The surface of Paracoccaceae ribonuclease H covered by this minibinder is largely helical, mixing nonpolar side chains with acidic and amide groups, and is bordered by loops and a strand. All structures and effects described here are computed, not measured: each outcome comes from comparing how favorably two predicted interfaces score.

Target sequence: MNKAMTAALPPVPTCIVIYTGSSCQTQSEVGGHAAILCRYIDGELAKRMDRTGGDAQTTNNRMDMVAVIEGLKQIKLDEALPIFIVCGAQIIVRGMTEWLPGWIAKGWCNGKGEKIGNVDLWQEIIELCNGLNVTFLHASGHSGGPLQEEAHRLAVKARGQRKTRNVKFIKGEPA

Starting binder: MTKEEREALLINAKHVLKNSINQSYIEKYENMSDEELVELGRILFPRTSMEELIRRAKYIESRQ

The two are predicted to dock like this:
């Protein structure tokens, strides 16, 4: 399918949608991530940008979160359009919409007092969303439509790229 | 901490959590001591300076 022809209808006519995908080979721990950013104006796809990368040693959960991070990094701080992030991993959506206040109140621990994983990436997502109008949506596999499926394929292709994601925060840089 | 610094922490925290917090968490944050708010900022924004949080707070308010 043509990339321009496979754009799903956006949640609202004028917005940015970021479709995210990940892949991680369990045995080798080699992973890839992808973000497809689509700017819609009056229901029409006006611009598309793809970001991909690999990681030599990672997990599926980390690659899902890195896909979100790499997508958000392309959005400037003063972006006025609503942004919808489509995640294949429900844990990201539930974390951002349901669990976060409790984790923060307990210093990044769950209700059992156990330290949650990937705190570094949760903090980076929070800091990148600061100042933006972001909504997280869950869509897995076939229910995510062509662009969600394409994000997964890009992530599979990106496995083994040598670029290692640094978890250093970028949004706090001096202006 | 200054009044400006306290307000910046509150504005940023409420903004990034707007889709997940309820009224009881909002009241909790607003009633925190200065020391508790500093810790909240460290938990949420470990890499963001206070100067940047103030700048972001002004931006967030300008959009309301």
């Amino acid at each position: 399918m043509n990339k321009a022809m496979t754009a799903a209808l956006p949640p609202v006519p004028t917005c940015i949608v970021i479709y995210t995908g990940s892949s991680c080979q369990t045995q080798s721990e080699v992973g890839g991530h992808a973000a497809i950013l689509c700017r819609y104006i009056d229901g029409e796809l006006a611009k598309r940008m793809d970001r991909t990368g690999g990681d030599a040693q990672t997990t599926n959960n980390r690659m899902d979160m890195v896909a979100v991070i790499e997508g958000l990094k392309q959005i400037k701080l003063d972006e006025a359009l609503p942004i919808f992030i489509v995640c294949g991993a429900q844990i990201i959506v539930r974390g951002m919409t349901e669990w976060l206040p409790g984790w923060i109140a307990k210093g990044w621990c769950n209700g059992k007092g156990e330290k949650i994983g990937n705190v570094d990436l949760w903090q980076e997502i929070i800091e990148l969303c600061n100042g933006l109008n972001v909504t997280f949506l869950h869509a897995s596999g076939h229910s995510g439509g062509p662009l969600q499926e394409e994000a997964h394929r890009l992530a599979v292709k990106a496995r083994g790229q040598r670029k290692t994601r640094n978890v250093k925060f970028i949004k706090g840089e001096p202006a | 901490m200054t009044k400006e610094e306290r307000e910046a922490l509150l504005i940023n925290a409420k903004h990034v959590l707007k889709n997940s917090i309820n009224q009881s968490y909002i009241e909790k944050y607003e009633n925190m001591s200065d020391e508790e708010l500093v810790e909240l900022g460290r938990i949420l924004f470990p890499r963001t300076s206070m100067e940047e949080l103030i700048r972001r707070a002004k931006y967030i308010e300008s959009r309301q």

The binder has 64 residues, and every higher number below belongs to the target. Each design is made from, and compared with, the template, meaning the best binder so far.

## Design 1: L17I

L17I, in the binder's first helix, is predicted to be harmless. Leucine lies against target L100 and I104, whereas isoleucine meets P101, and binder R47 loses its hydrogen bond to the D120 backbone. One nonpolar contact may compensate for another. The template keeps leucine.

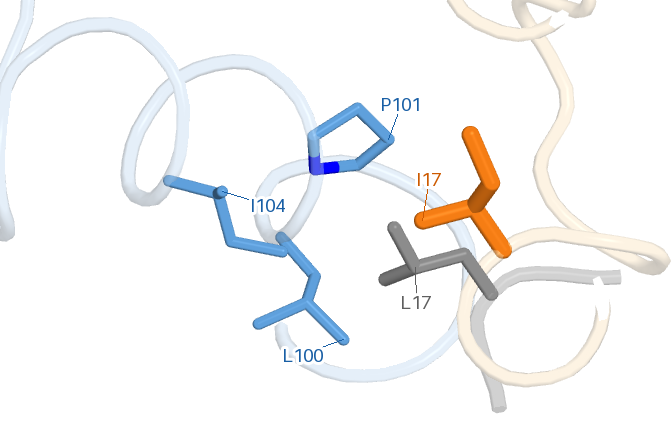
L17I near target L100, P101 and I104, with the old side chain gray, the new one orange and target residues blue. Here and below, any dashes link polar atoms that lie close in one sampled model; only those that persist from model to model count as bonds in the text.

## Design 2: I60L

I60L, in the fourth helix, gives a better predicted binder. Isoleucine only grazes target N130 and G131, while leucine settles against G131, perhaps because branching farther from the backbone suits the exposed glycine. Binder T48 gains a backbone hydrogen bond to E127, and R55 a salt bridge with D78. This becomes the template.

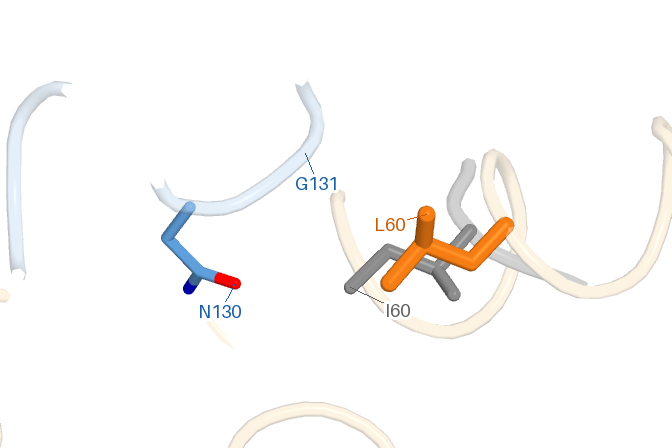
I60L beside target N130 and G131.

## Design 3: N19M

N19M is predicted to be very harmful. Asparagine, in the loop after the first helix, hydrogen-bonds to the backbone of target V134; with methionine, the binder cannot be placed reliably. A long nonpolar side chain may be ill suited to this polar strand edge. N19 stays.

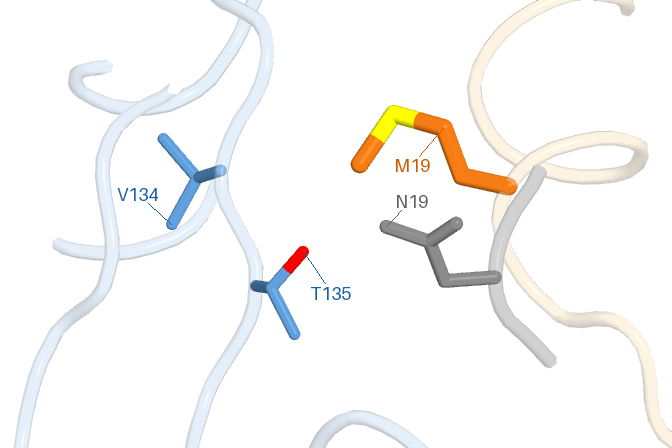
N19M laid onto the earlier design's pose, near target V134 and T135.

## Design 4: L17I

L17I, now combined with L60, is far inferior by the score. Leucine here touches target L100 and P101, but isoleucine reaches only P101, and binder T48 loses its hydrogen bonds to E127. Leucine is retained. A substitution tolerated in one template can evidently be costly in another.

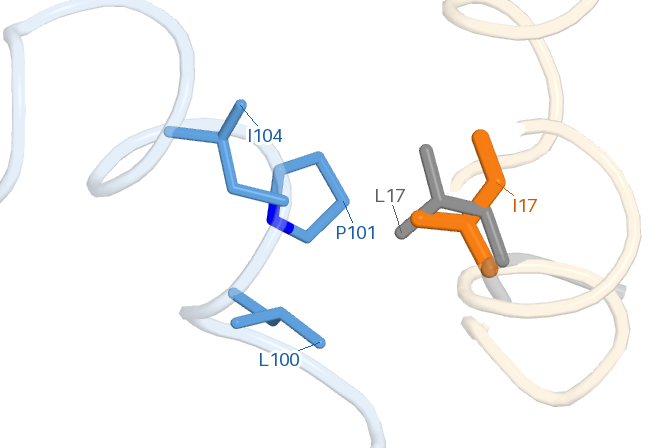
L17I near target L100, P101 and I104.

## Design 5: R47L

R47L yields a much poorer predicted binder. This loop arginine forms a salt bridge and a backbone hydrogen bond with target E127, which uncharged leucine merely brushes. Binder L44 and F45 also lose contact with I126, and N12 with N130, suggesting that the charge pair steadies the surrounding interface. R47 remains.

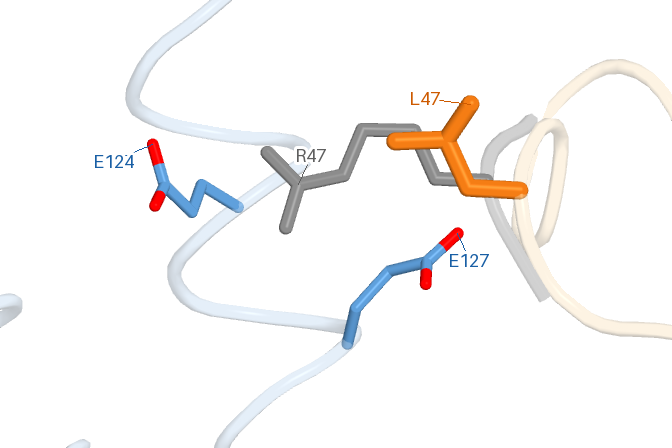
R47L with target E124 and E127.

## Design 6: Y29F, L44I, Y59P

Together, Y29F, L44I and Y59P are predicted to be harmful. Position 29 loses its faint contact with target I104, and I44 keeps I104 but lets go of I126. Proline gives up tyrosine's contacts with D78 and may distort the fourth helix. The blame cannot be apportioned, and none is kept.

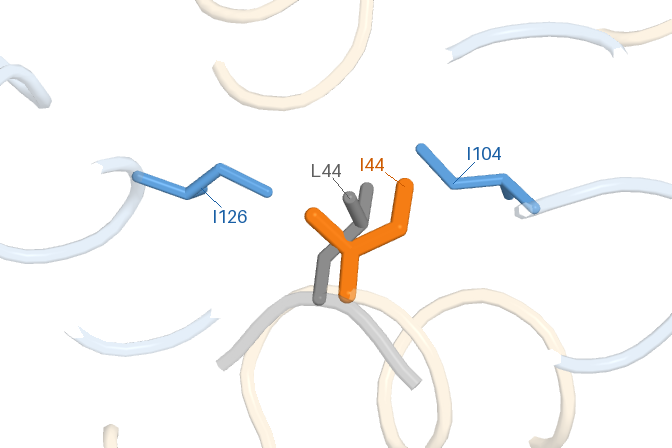
L44I with target I104 and I126.

## Design 7: I43L

I43L, in the third helix, makes a much better predicted binder. Leucine preserves the contacts with target I104 and W108 and the backbone hydrogen bonds to W108 and Q123, while also reaching G107. Its shape probably fills this nonpolar patch more closely, although the visible change is small for so large a gain. It joins the template.

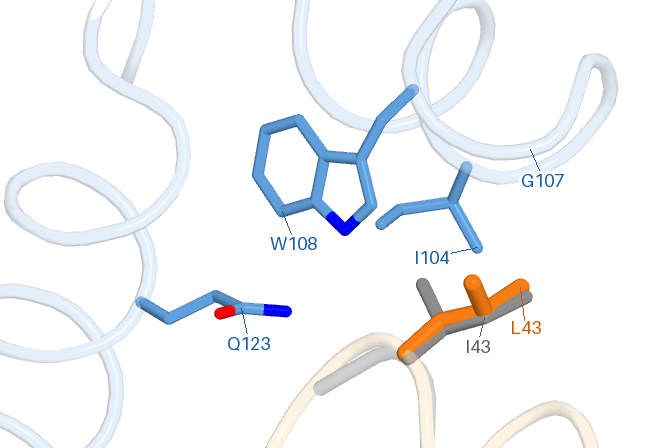
I43L among target I104, G107, W108 and Q123.

## Design 8: N12Q, R47Y, T48Y

The combination of N12Q, R47Y and T48Y is far inferior by the score and is dropped. In the template, N12 hydrogen-bonds to target N130, while R47 and T48 grip E127. The variant has no dependable binding position. Losing the salt bridge and crowding the loop with rings are plausible causes, but no substitution is isolated.

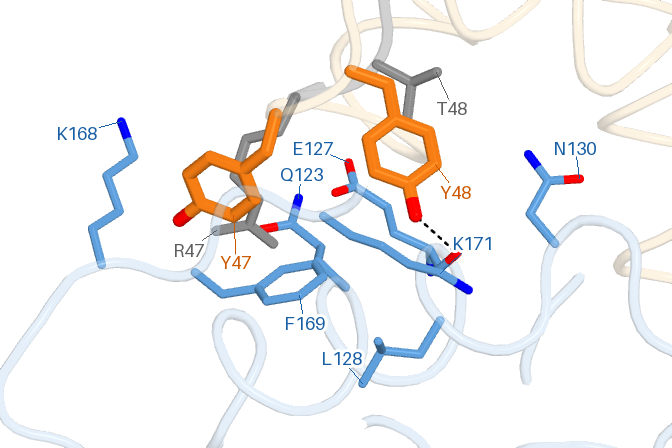
R47Y and T48Y near target Q123, E127, L128 and N130.

## Design 9: N12Y

N12Y, in the first helix, is predicted to be very harmful. Tyrosine still touches target N130 but lacks asparagine's hydrogen bond to it. Binder V16 loses N130, and R55 loses L77 and its salt bridge with D78, so the bulky ring may be displacing its neighbors. The template is unchanged.

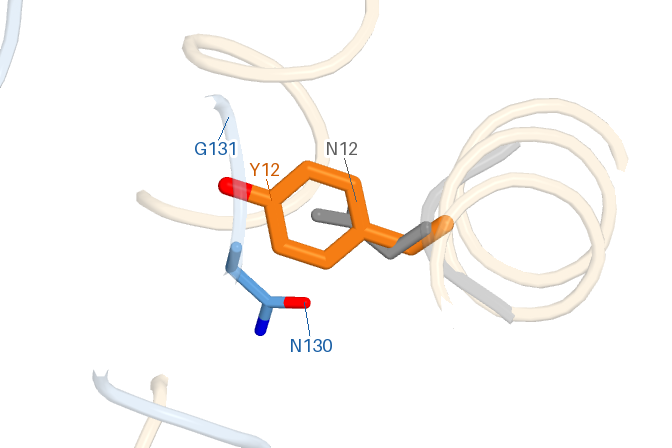
N12Y beside target N130 and G131.

## Design 10: H15N, S20L, L60I

H15N, S20L and L60I produce a much poorer predicted binder. Asparagine trades histidine's hydrogen bonds to the target G131 and L132 backbone for one to N130. L20 adds contact with T97, and I60 still meets G131, but binder R55 and R56 lose polar links to D78 and E127. Those losses may outweigh the added packing. All three are discarded.

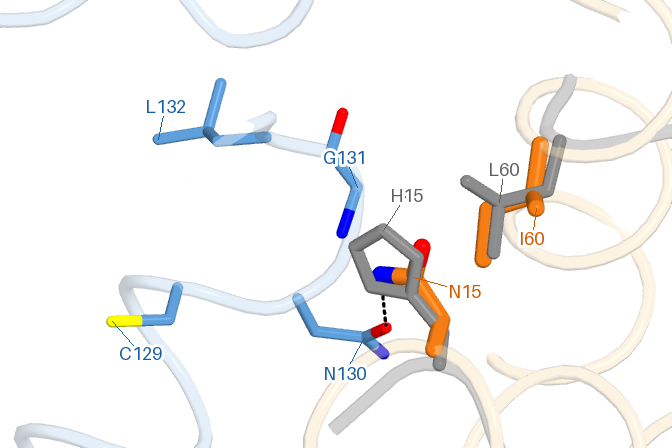
H15N and L60I along target C129, N130, G131 and L132.

## Design 11: R63K

R63K leaves the score essentially unchanged. Near the binder's C-terminus, arginine rests against target A80, while lysine only skims G131. The positive charge is conserved, and the A80 contact appears to contribute little. Arginine stays.

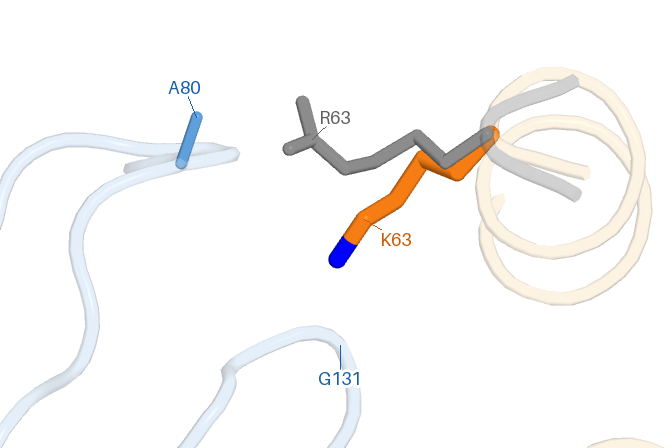
R63K near target A80 and G131.

## Design 12: N19S

N19S is predicted to be harmless, though it is not adopted. Serine gives up the hydrogen bond to target V134 and touches T97 instead. That bond is therefore dispensable, which suggests that methionine's difficulty lay in its size or nonpolar character.

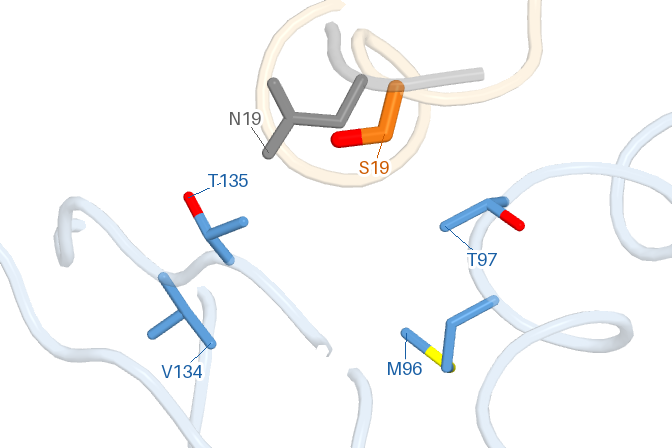
N19S among target M96, T97, V134 and T135.

## Design 13: Y25I, P46V, L60I

With Y25I, P46V and L60I, the design is far inferior by the score. I25 still meets target P101, I60 meets G131, and V46 keeps Q123 while exchanging packing against E127 for a backbone hydrogen bond. Binder F45 loses I126. Removing proline may loosen this loop, but L60I also reverses an earlier gain, so the cause is unclear. None is carried forward.

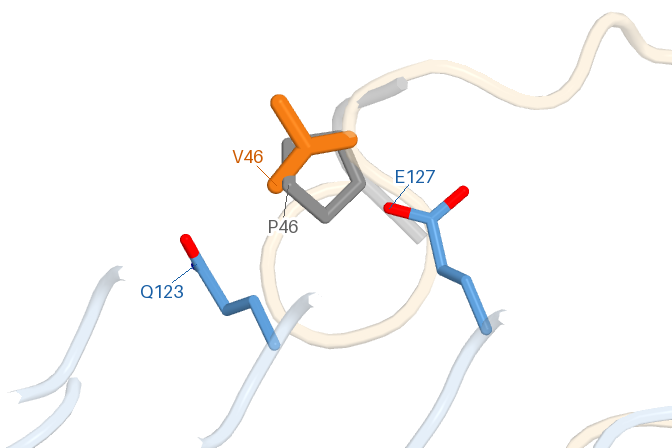
P46V beside target Q123 and E127.

## Design 14: Y25L

Y25L, in the second helix, is predicted to be harmless. Either side chain lies against target P101, and binder N19 and S20 gain contacts with T97 and E98. An aromatic ring seems unnecessary here, but without an improvement the template keeps tyrosine.

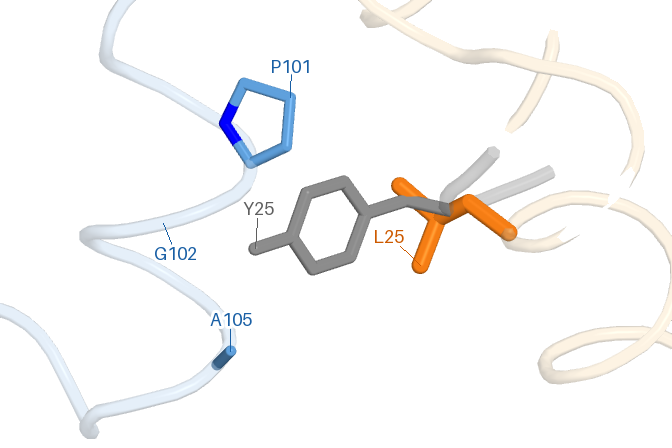
Y25L near target P101, G102 and A105.

## Design 15: F45K

F45K gives a much poorer predicted binder. The loop phenylalanine spans target I126, E127 and N130; with lysine, the complex is too uncertain to interpret. A flexible charged chain probably cannot replace the ring's broad nonpolar face, even beside a glutamate. F45 is retained.

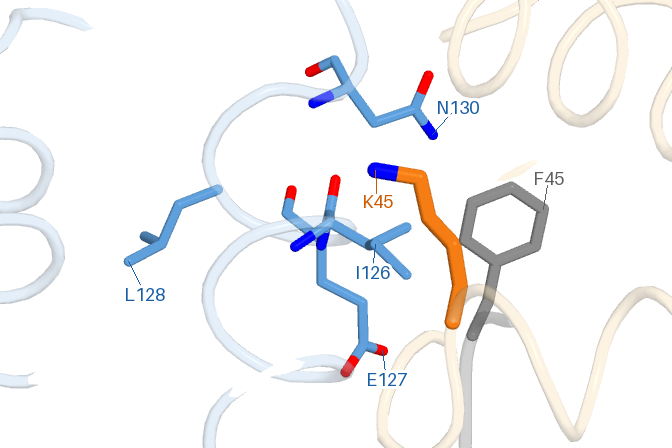
F45K laid onto the earlier design's pose, near target I126, E127, L128 and N130.

## Design 16: N12S, I21A, Y59I

N12S, I21A and Y59I are predicted to be helpful as a set. Serine preserves the hydrogen bond to target N130, and alanine keeps the backbone-to-backbone bond with T97. I59 leaves D78 for the nonpolar L77, while binder R63 gains a hydrogen bond to the D78 backbone and K18 gains one to that of V134. Smaller side chains may allow a closer fit, though none can be credited alone. All three enter the template.

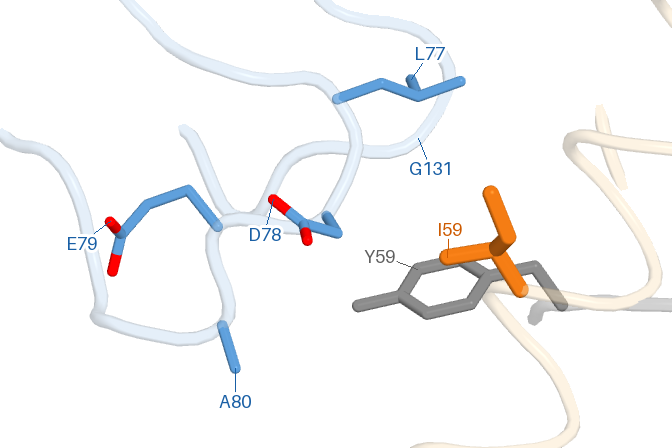
Y59I among target L77, D78, E79, A80 and G131.

## Design 17: Y29H, R47Q, L60R

Y29H, R47Q and L60R are together predicted to be very harmful. H29 makes no consistent contact, and R60 swaps packing against target G131 for a hydrogen bond to N130. Q47 retains the backbone bond to E127 but loses the salt bridge and the link to D120. That fits the earlier results at position 47, although the other substitutions may contribute. The template stands.

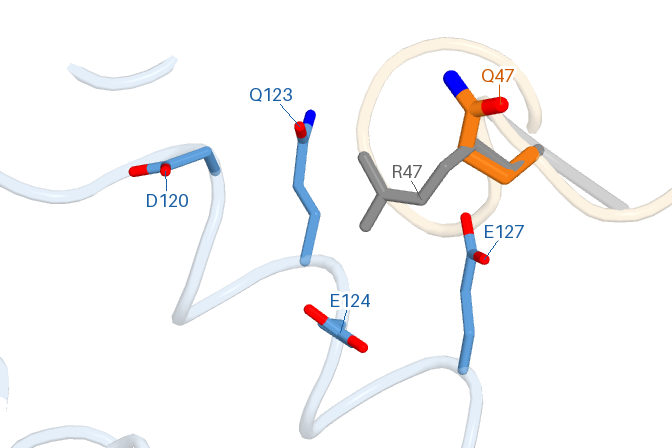
R47Q near target D120, Q123, E124 and E127.

## Design 18: H15Y, N19Q, R63K

H15Y, N19Q and R63K leave the design about level by the score. Y15 and Q19 maintain the hydrogen bonds to the backbone of target L132 and V134. K63 keeps arginine's bonds to E79 and G131 but loses those to L77 and D78. New contacts from binder S20 and A21 to T97, E98 and P101 may offset the losses. These substitutions are not adopted.

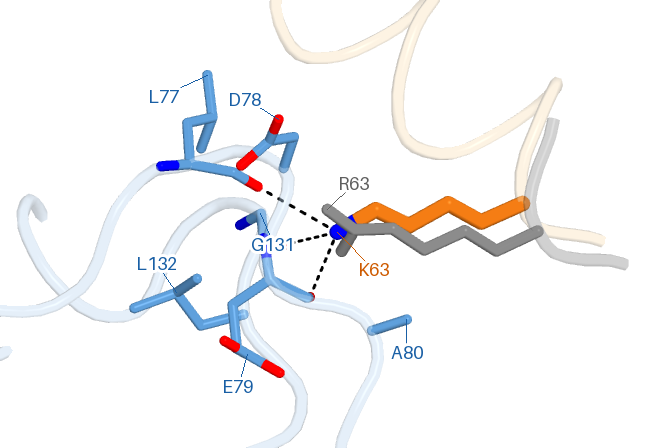
R63K with target L77, D78, E79, A80, G131 and L132.

## What the predictions favor

The best binder is design 16, carrying N12S, I21A, I43L, Y59I and I60L. It is far superior to the start by the score, and its interface is predicted with confidence.

Final binder: MTKEEREALLISAKHVLKNSANQSYIEKYENMSDEELVELGRLLFPRTSMEELIRRAKILESRQ

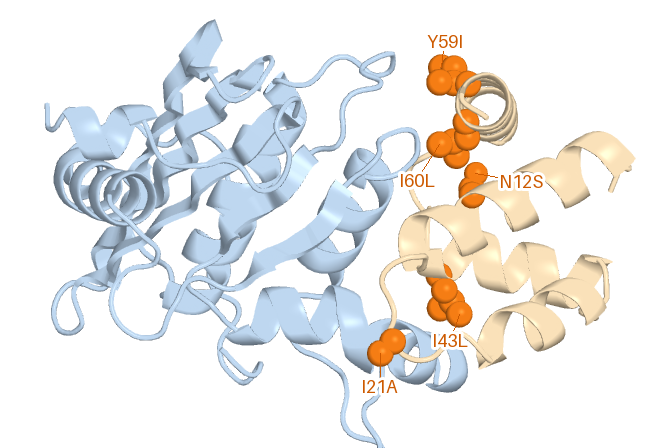
The final complex, with the target pale blue, the binder pale orange and side chains that differ from the start as orange spheres.

The predictions favor close nonpolar packing, with leucine preferred to isoleucine at binder position 43 against target I104, G107 and W108, at 60 against G131 and, depending on the template, at 17 against L100 and P101. L44 and the ring of F45 cover target I126. Beside them, R47 supplies a salt bridge to E127, supported by hydrogen bonds from T48; every design that replaces this arginine scores far worse.

Around these contacts, the target appears to suit a small hydrogen-bonding residue at binder position 12, facing N130, and a polar one at 19, near V134. Positions 25 and 63 tolerate leucine and lysine, respectively, while A21 and I59 are supported only as part of a combination. The changes to avoid are a bulky ring at 12, methionine at 19, lysine in place of F45, and loss of the positive charge facing target E127.